Designing a minibinder against an MmcB family DNA repair protein

The target is an MmcB family DNA repair protein from Phascolarctobacterium faecium, possibly a single domain of it.

Target sequence: MTEVEIQKRIAYQFGLINGNIVLPNVFLPAGRCGQYEADLLYITPKRYCTEIEIKISMADFKADLKKKIYHTSDIVRNFYYAFPHELYQENSTEINQILSDSDAGIMAVKDFQGRCVRILRDPKPRRHIEPIKEQKLYDLLRIGCMKWYTANRM

Starting binder, 91 residues: SNLSPEELRRKAEEIVAGHGKFETAEAYAQHVRDQRKAGKLTLQDATAFVTFFFFELMEYVAQGDKEKALQWTRAYFEAAAIMNAMRKEAQ

Modelled complex:
């Protein structure tokens, strides 16, 4: 499965099926000066934000762990890594060892129709993160709308 | 199922149209609340309203109408809470 196919399956299942807003490829603030691109951001009805990072290979996963500002946004309450199902099955011991001290949740995404995303481990929430305000929600919706529109129209 | 966004929208609009046409996001939201209270809201209906509200909010975001985008977003989240509660009840 490609990264985009995984994004669409997560967005379908967590968005329309579960009633969250899911936004692809949005830039998030990282501390005082900096930003990074989240693969997916989903926003719950109470305006809590969850970031999902998609890894399609172990090399990609290990490279991500070296990035010092990634996944540190002050608006993200919960964080997940998402893997293709087969990648997780083949590497589950190593993935869980690498993430043993991490607050990250774990998703596996299967290549079939219907409910294809399984939560394998819940994240530990970043307890000081507040819900985003409606102005920030609108700003993110505007950015995400352009991303989905461009991806689906092209 | 890998329905396109347009197919998802079309299916939701058919179901919502069966409930009537309302003038505002709040009027649609009130209808959803009334149908649930009366025991007339199916999970299929709830899912259709959630989908319909999502596409309405996205349309107003695309138009740059912040106030309407937020009104439809509130309707979306409220209907989503109803839909999720109904899913838990059905197990």
């Amino acid at each position: 499965m490609t990264e985009v196919e995984i994004q669409k399956r997560i967005a379908y299942q967590f968005g329309l099926i579960n009633g969250n807003i899911v936004l692809p490829n949005v830039f998030l603030p990282a501390g005082r000066c900096g930003q990074y691109e989240a693969d997916l951001l989903y926003i719950t009805p109470k305006r809590y934000c969850t970031e999902i990072e998609i890894k399609i290979s172990m090399a990609d996963f290990k490279a991500d762990l070296k990035k010092k500002i990634y996944h540190t946004s002050d608006i993200v309450r919960n964080f997940y890594y998402a893997f293709p199902h087969e990648l997780y099955q083949e590497n589950s011991t190593e993935i869980n060892q690498i993430l043993s001290d991490s607050d990250a949740g774990i998703m596996a995404v299967k290549d079939f129709q219907g409910r294809c995303v399984r939560i394998l481990r819940d994240p530990k929430p970043r307890r000081h993160i507040e819900p985003i305000k409606e102005q920030k929600l609108y700003d993110l919706l505007r950015i995400g709308c352009m991303k989905w529109y461009t991806a689906n129209r092209m | 199922s890998n329905l396109s966004p347009e197919e998802l929208r079309r299916k939701a609009e058919e179901i919502v149209a069966g409930h009537g046409k309302f003038e505002t996001a709040e009027a649609y939201a009130q209808h959803v609340r009334d149908q649930r209270k009366a025991g007339k809201l199916t999970l299929q209906d709830a899912t259709a309203f959630v989908t319909f509200f999502f596409f309405e909010l996205m349309e107003y975001v695309a138009q740059g109408d912040k106030e309407k985008a937020l009104q439809w977003t509130r309707a979306y989240f409220e209907a989503a809470a109803i839909m999720n509660a109904m899913r838990k009840e059905a197990q």

The target's site includes a helix bearing Y12, a loop from G15 to N20, the nearby I21, T44 and P45, and a helical face from E134 to C145. The binder meets it mainly with helices 3 and 4. All structures here are computed, and every effect comes from comparing predicted interfaces, with nothing measured. Each mutant is made from the working design, the best so far, and judged against it.

1. The binder's H19, in helix 1, makes no steady contact with the target. Would H19A hurt the binder's grip? No, it is predicted to improve it. Alanine makes no steady contact either, so the interface does not explain the gain, though alanine's preference for helices may help the binder hold its shape. H19A enters the working design.

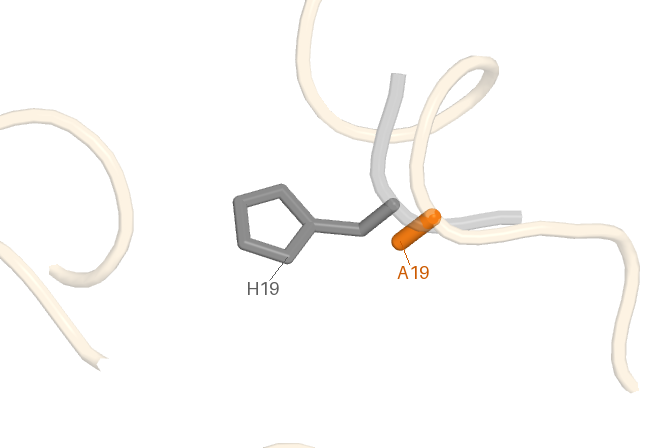
H19A, with no target residue near enough to draw; in the close-ups, old side chains are gray, new ones orange and target residues blue. In every panel, a dashed line is a polar contact in that particular model; a bond that most other predictions lack is treated as absent in the text.

2. The binder's M83, in helix 4, rests against the target's N18. Is M83R worth pursuing? Yes, it is predicted to bind better. Arginine hydrogen-bonds to the backbone of the target's L16 and I17. Elsewhere, the binder's G64 gains a backbone hydrogen bond to Y138, and its F77 meets N20. Loops often expose backbone carbonyls, which arginine can likely satisfy and methionine cannot. We keep M83R.

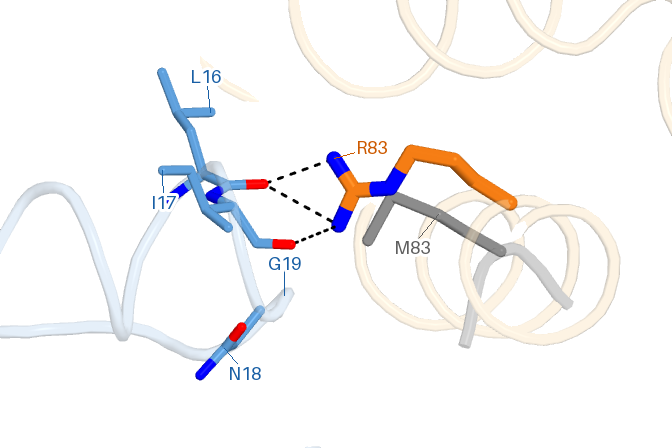
M83R beside the target's L16, I17, N18 and G19.

3. The binder's V61, in helix 3, nestles among the target's L141, R142 and C145. Is V61M an upgrade or a downgrade? A large predicted downgrade. The complex cannot be placed with confidence, so there are no new contacts to read. The longer side chain may fit poorly where the helices meet. Valine stays.

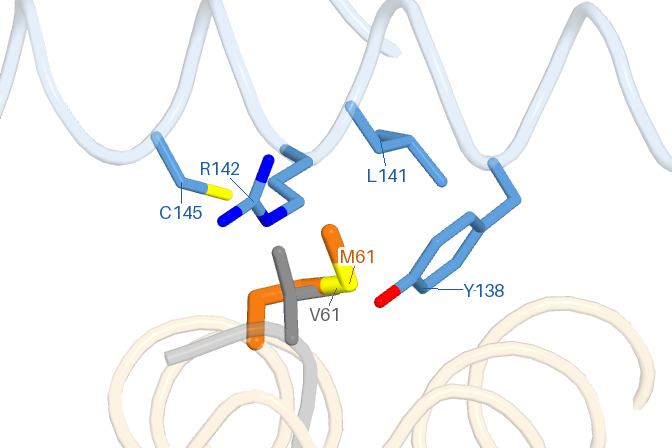
V61M with the target's Y138, L141, R142 and C145.

4. Isoleucine is valine plus one carbon. Does V61I improve complementarity with that same patch of L141, R142 and C145? No, predicted binding worsens. Isoleucine touches the same target residues, but the hydrogen bond from the binder's G64 to Y138 disappears. Even this small addition may nudge the helices apart, and we keep valine.

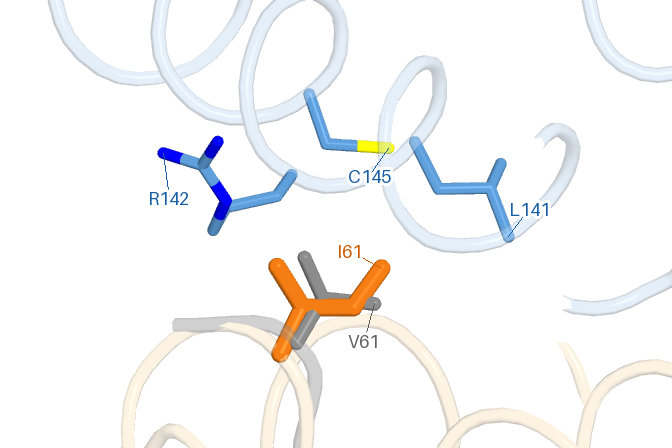
V61I with the target's L141, R142 and C145.

5. The binder's A80, in helix 4, lies against the target's G19. Would A80T make the binder better? Probably not; the prediction is far worse, with no reliable binding arrangement. Glycine lets a helix come very close, and a branched threonine plausibly blocks that approach. Alanine stays.

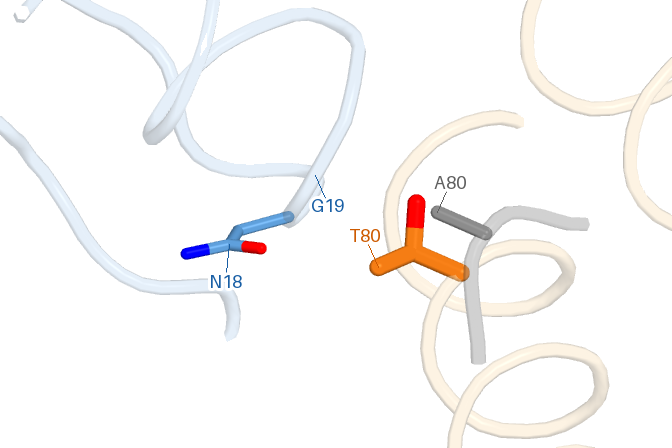
A80T next to the target's N18 and G19.

6. The binder's K66, in helix 4, hydrogen-bonds to the target's Q135 and lies along Q135 and Y138. Would K66F hurt the grip? Yes, it is expected to weaken binding. Phenylalanine touches the target's Y138, L141, R142 and M146, but gives up Q135. Although some contacts form elsewhere, the binder's V61 loses L141 and R142, and G64 loses its bond to Y138. The ring seems to buy its packing by unsettling its neighbors, so we keep lysine.

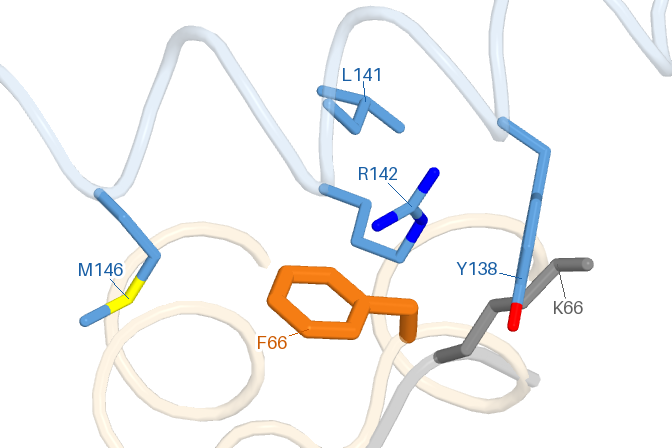
K66F with the target's Y138, L141, R142 and M146, the old binder overlaid on the new pose.

7. The binder's R83 holds the backbone of the target's L16 and I17. Is R83Q worth pursuing? No, it is predicted to bind far worse. Glutamine only grazes I17. The binder's F55 and M58 now touch M154, while its contacts from M58 to C145, G64 to Y138 and F77 to N20 vanish. A shorter, neutral side chain apparently cannot anchor the loop, and the binder shifts. Arginine stays.

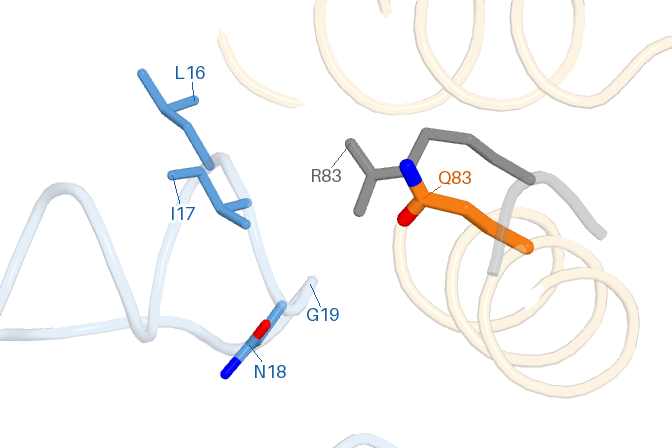
R83Q beside the target's L16, I17, N18 and G19.

8. The binder's P5, in helix 1, just brushes the target's M154. Is P5Y an upgrade or a downgrade? A predicted upgrade. Tyrosine settles against the target's Y12 and L16, and the binder's M58 gains contact with Y149. The large ring likely covers nonpolar surface that proline could not reach. P5Y joins the working design.

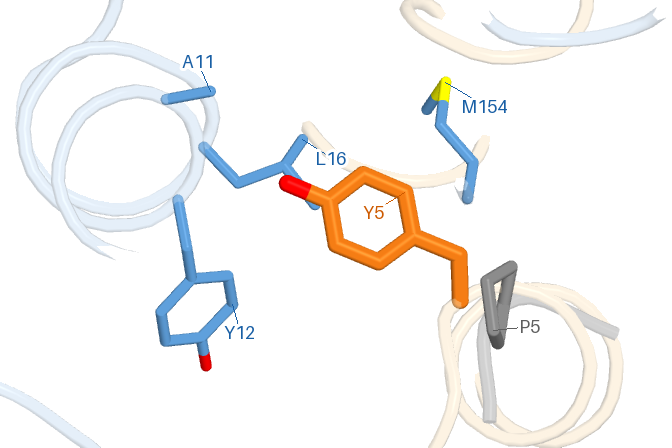
P5Y with the target's A11, Y12, L16 and M154.

9. The binder's N2, in its opening loop, touches the target's Q113, while its E59, in helix 3, has no steady partner. Does N2R + E59D improve complementarity? No, predicted binding is about the same. Arginine merely skims the target's R9, Y12 and F112. Aspartate hydrogen-bonds to Y149, which the binder's A62 now also touches. A gain and a loss may cancel, or neither may matter much. We carry neither forward.

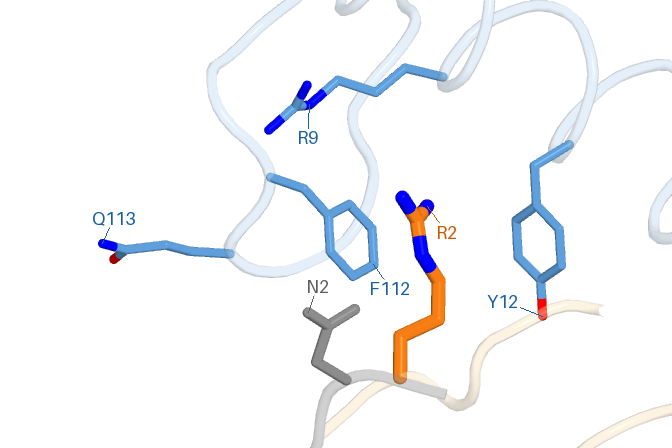
N2R with the target's R9, Y12, F112 and Q113.

10. The binder's K66 still bonds to the target's Q135 and leans on Y138. Would K66V make the binder better? Probably not; it looks far worse in the prediction. Valine keeps only Y138, and the binder's V61 loses a backbone hydrogen bond to R142. Like phenylalanine, valine cannot bond to Q135, and it offers less packing in return, which may explain the larger loss. Lysine stays.

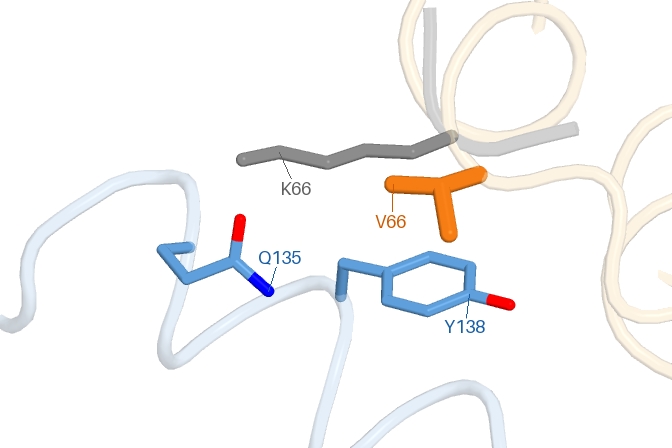
K66V with the target's Q135 and Y138.

11. The binder's K66 bonds to the target's Q135, and its R83 to the backbone of L16 and I17. Would K66R + R83K, which preserves both charges, hurt the grip? Yes, predicted binding weakens. R66 keeps Q135 and Y138, but K83 bonds only to I17. The binder's N-terminal end gains contacts with Y12 and G114, while its Y76 loses the bond to G15 and its F77 leaves N20. A looser hold on the loop is the likelier cause, though the substitutions were not tested separately. We keep neither.

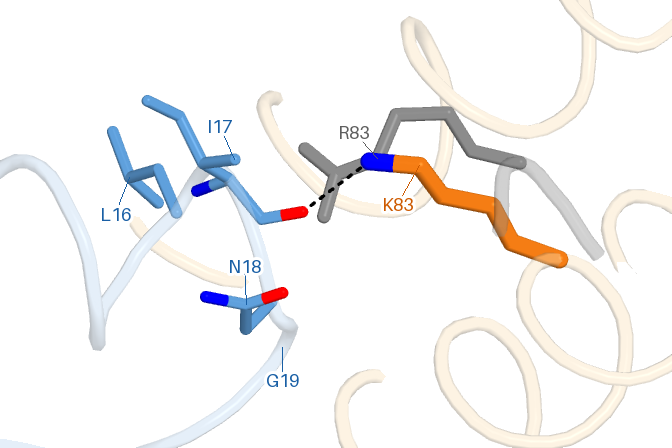
R83K beside the target's L16, I17, N18 and G19.

12. The binder's M58, in helix 3, touches the target's C145 and Y149, and its A81, in helix 4, has no steady contact. Is M58F + A81L worth pursuing? Yes, it is predicted to bind better. Phenylalanine keeps the old partners and adds the target's L23 and L141, while leucine reaches P45. The binder's N2, L3 and L8 engage Y12, although G64 loses its bond to Y138. Both larger side chains plausibly fill nonpolar space, but we cannot divide the credit. Both enter the working design.

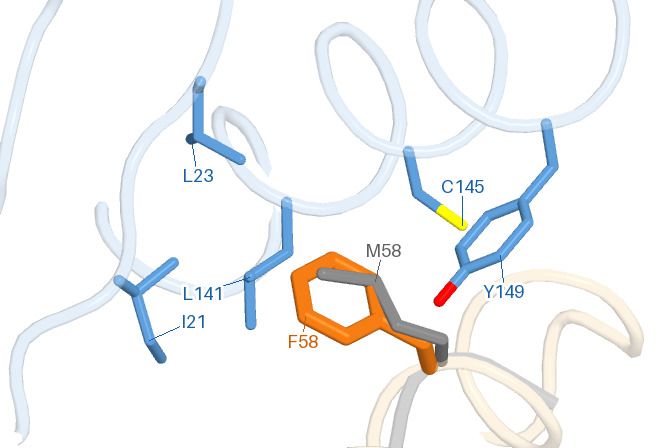
M58F with the target's I21, L23, L141, C145 and Y149.

13. The binder's N84, in helix 4, hydrogen-bonds to the backbone of the target's N18. Is N84D an upgrade or a downgrade? Neither; it is a predicted sideways move. Aspartate has no side-chain hydrogen to donate and makes only faint contact with N18. That bond therefore seems to count for little, perhaps because the binder's R83 and R87 already hold the loop. We leave N84 in place.

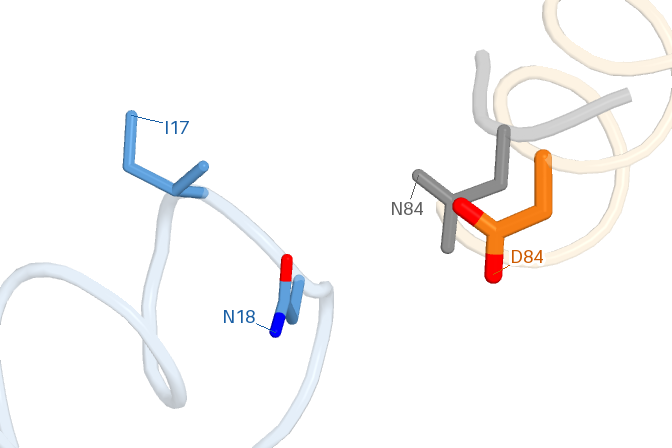
N84D next to the target's I17 and N18.

14. The binder's V61, now near F58, touches the target's L141, R142 and C145 and bonds to R142 through its backbone. Does V61M improve complementarity in this setting? No, predicted binding worsens. Methionine keeps the packing partners and adds Y138, but the backbone bond goes. The binder's F58 also loses L141, its A69 loses Y138, and its L70 loses E134. Crowding would fit all the results at this position, and valine stays.

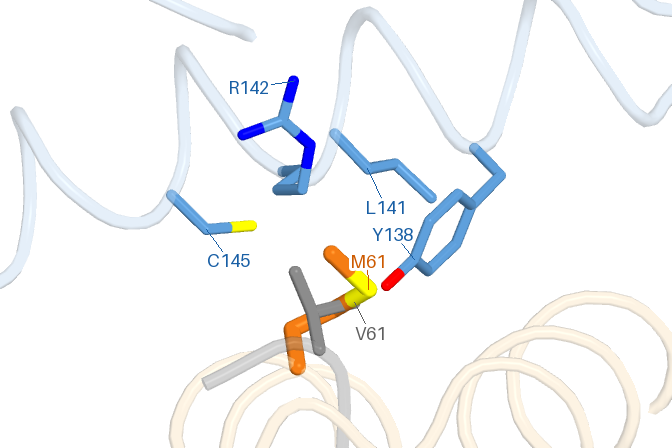
V61M with the target's Y138, L141, R142 and C145.

15. The binder's Y5 touches the target's Y12, L16 and M154, and its F77, in helix 4, sits among N20, I21, T44 and P45. Would Y5F + F77Y make the binder better? Probably not; the modelled interface is worse. Both rings keep their partners, and Y77 adds hydrogen bonds to the backbone of the target's I43 and T44. Yet the binder's L3 loses its backbone bond to Y12, its T51 leaves L16, and its L57 leaves I21. The new bonds may come at the cost of the overall fit, though either substitution could be responsible. We keep neither.

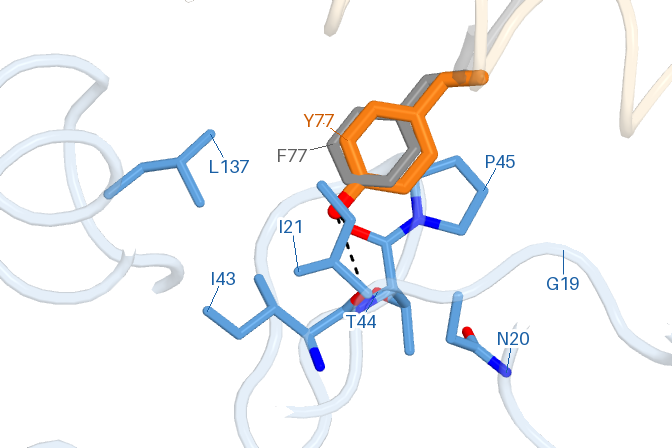
F77Y with the target's N20, I21, I43, T44 and P45.

The best design overall is mutant 12, which carries P5Y + H19A + M58F + A81L + M83R. It is predicted to bind far better than the starting binder, with a confidently modelled interface.

Final sequence: SNLSYEELRRKAEEIVAGAGKFETAEAYAQHVRDQRKAGKLTLQDATAFVTFFFFELFEYVAQGDKEKALQWTRAYFEAALIRNAMRKEAQ

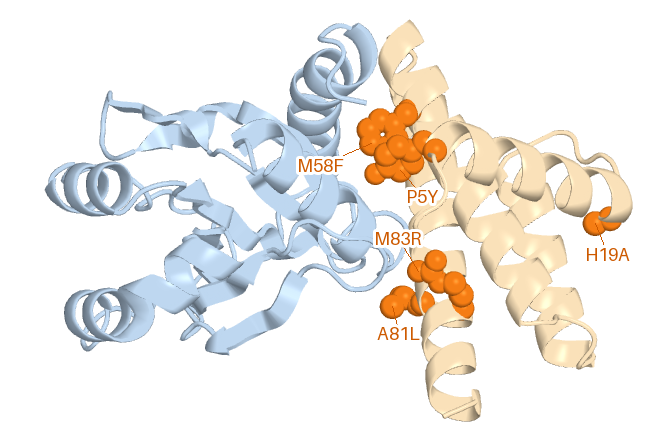
The final complex, with the target pale blue, the binder pale orange and side chains that differ from the start as orange spheres.

So what does this target want? At its G15 to N20 loop, the predictions favor hydrogen bonds to the backbone, notably from arginine at binder position 83, with a small alanine at 80 facing G19. The binder's Y76 and R87 also hold this loop, though neither was varied, while the bond from its N84 appears dispensable.

On the target's helical face, the predictions favor a compact valine at binder position 61 and a long, hydrogen-bonding lysine at 66 for Q135. A salt bridge from the binder's R74 to E134 is present at both start and finish. Larger nonpolar groups are favored where there seems to be room: tyrosine at 5 over the target's Y12 and L16 and, as a pair, phenylalanine at 58 toward L23 and L141 with leucine at 81 by P45, alongside the original F77. Alanine at 19 helps without steady contact.

The predictions argue against extra bulk at binder positions 61 and 80, nonpolar replacements at 66, shorter side chains at 83, and new contacts that cost the binder its fit elsewhere.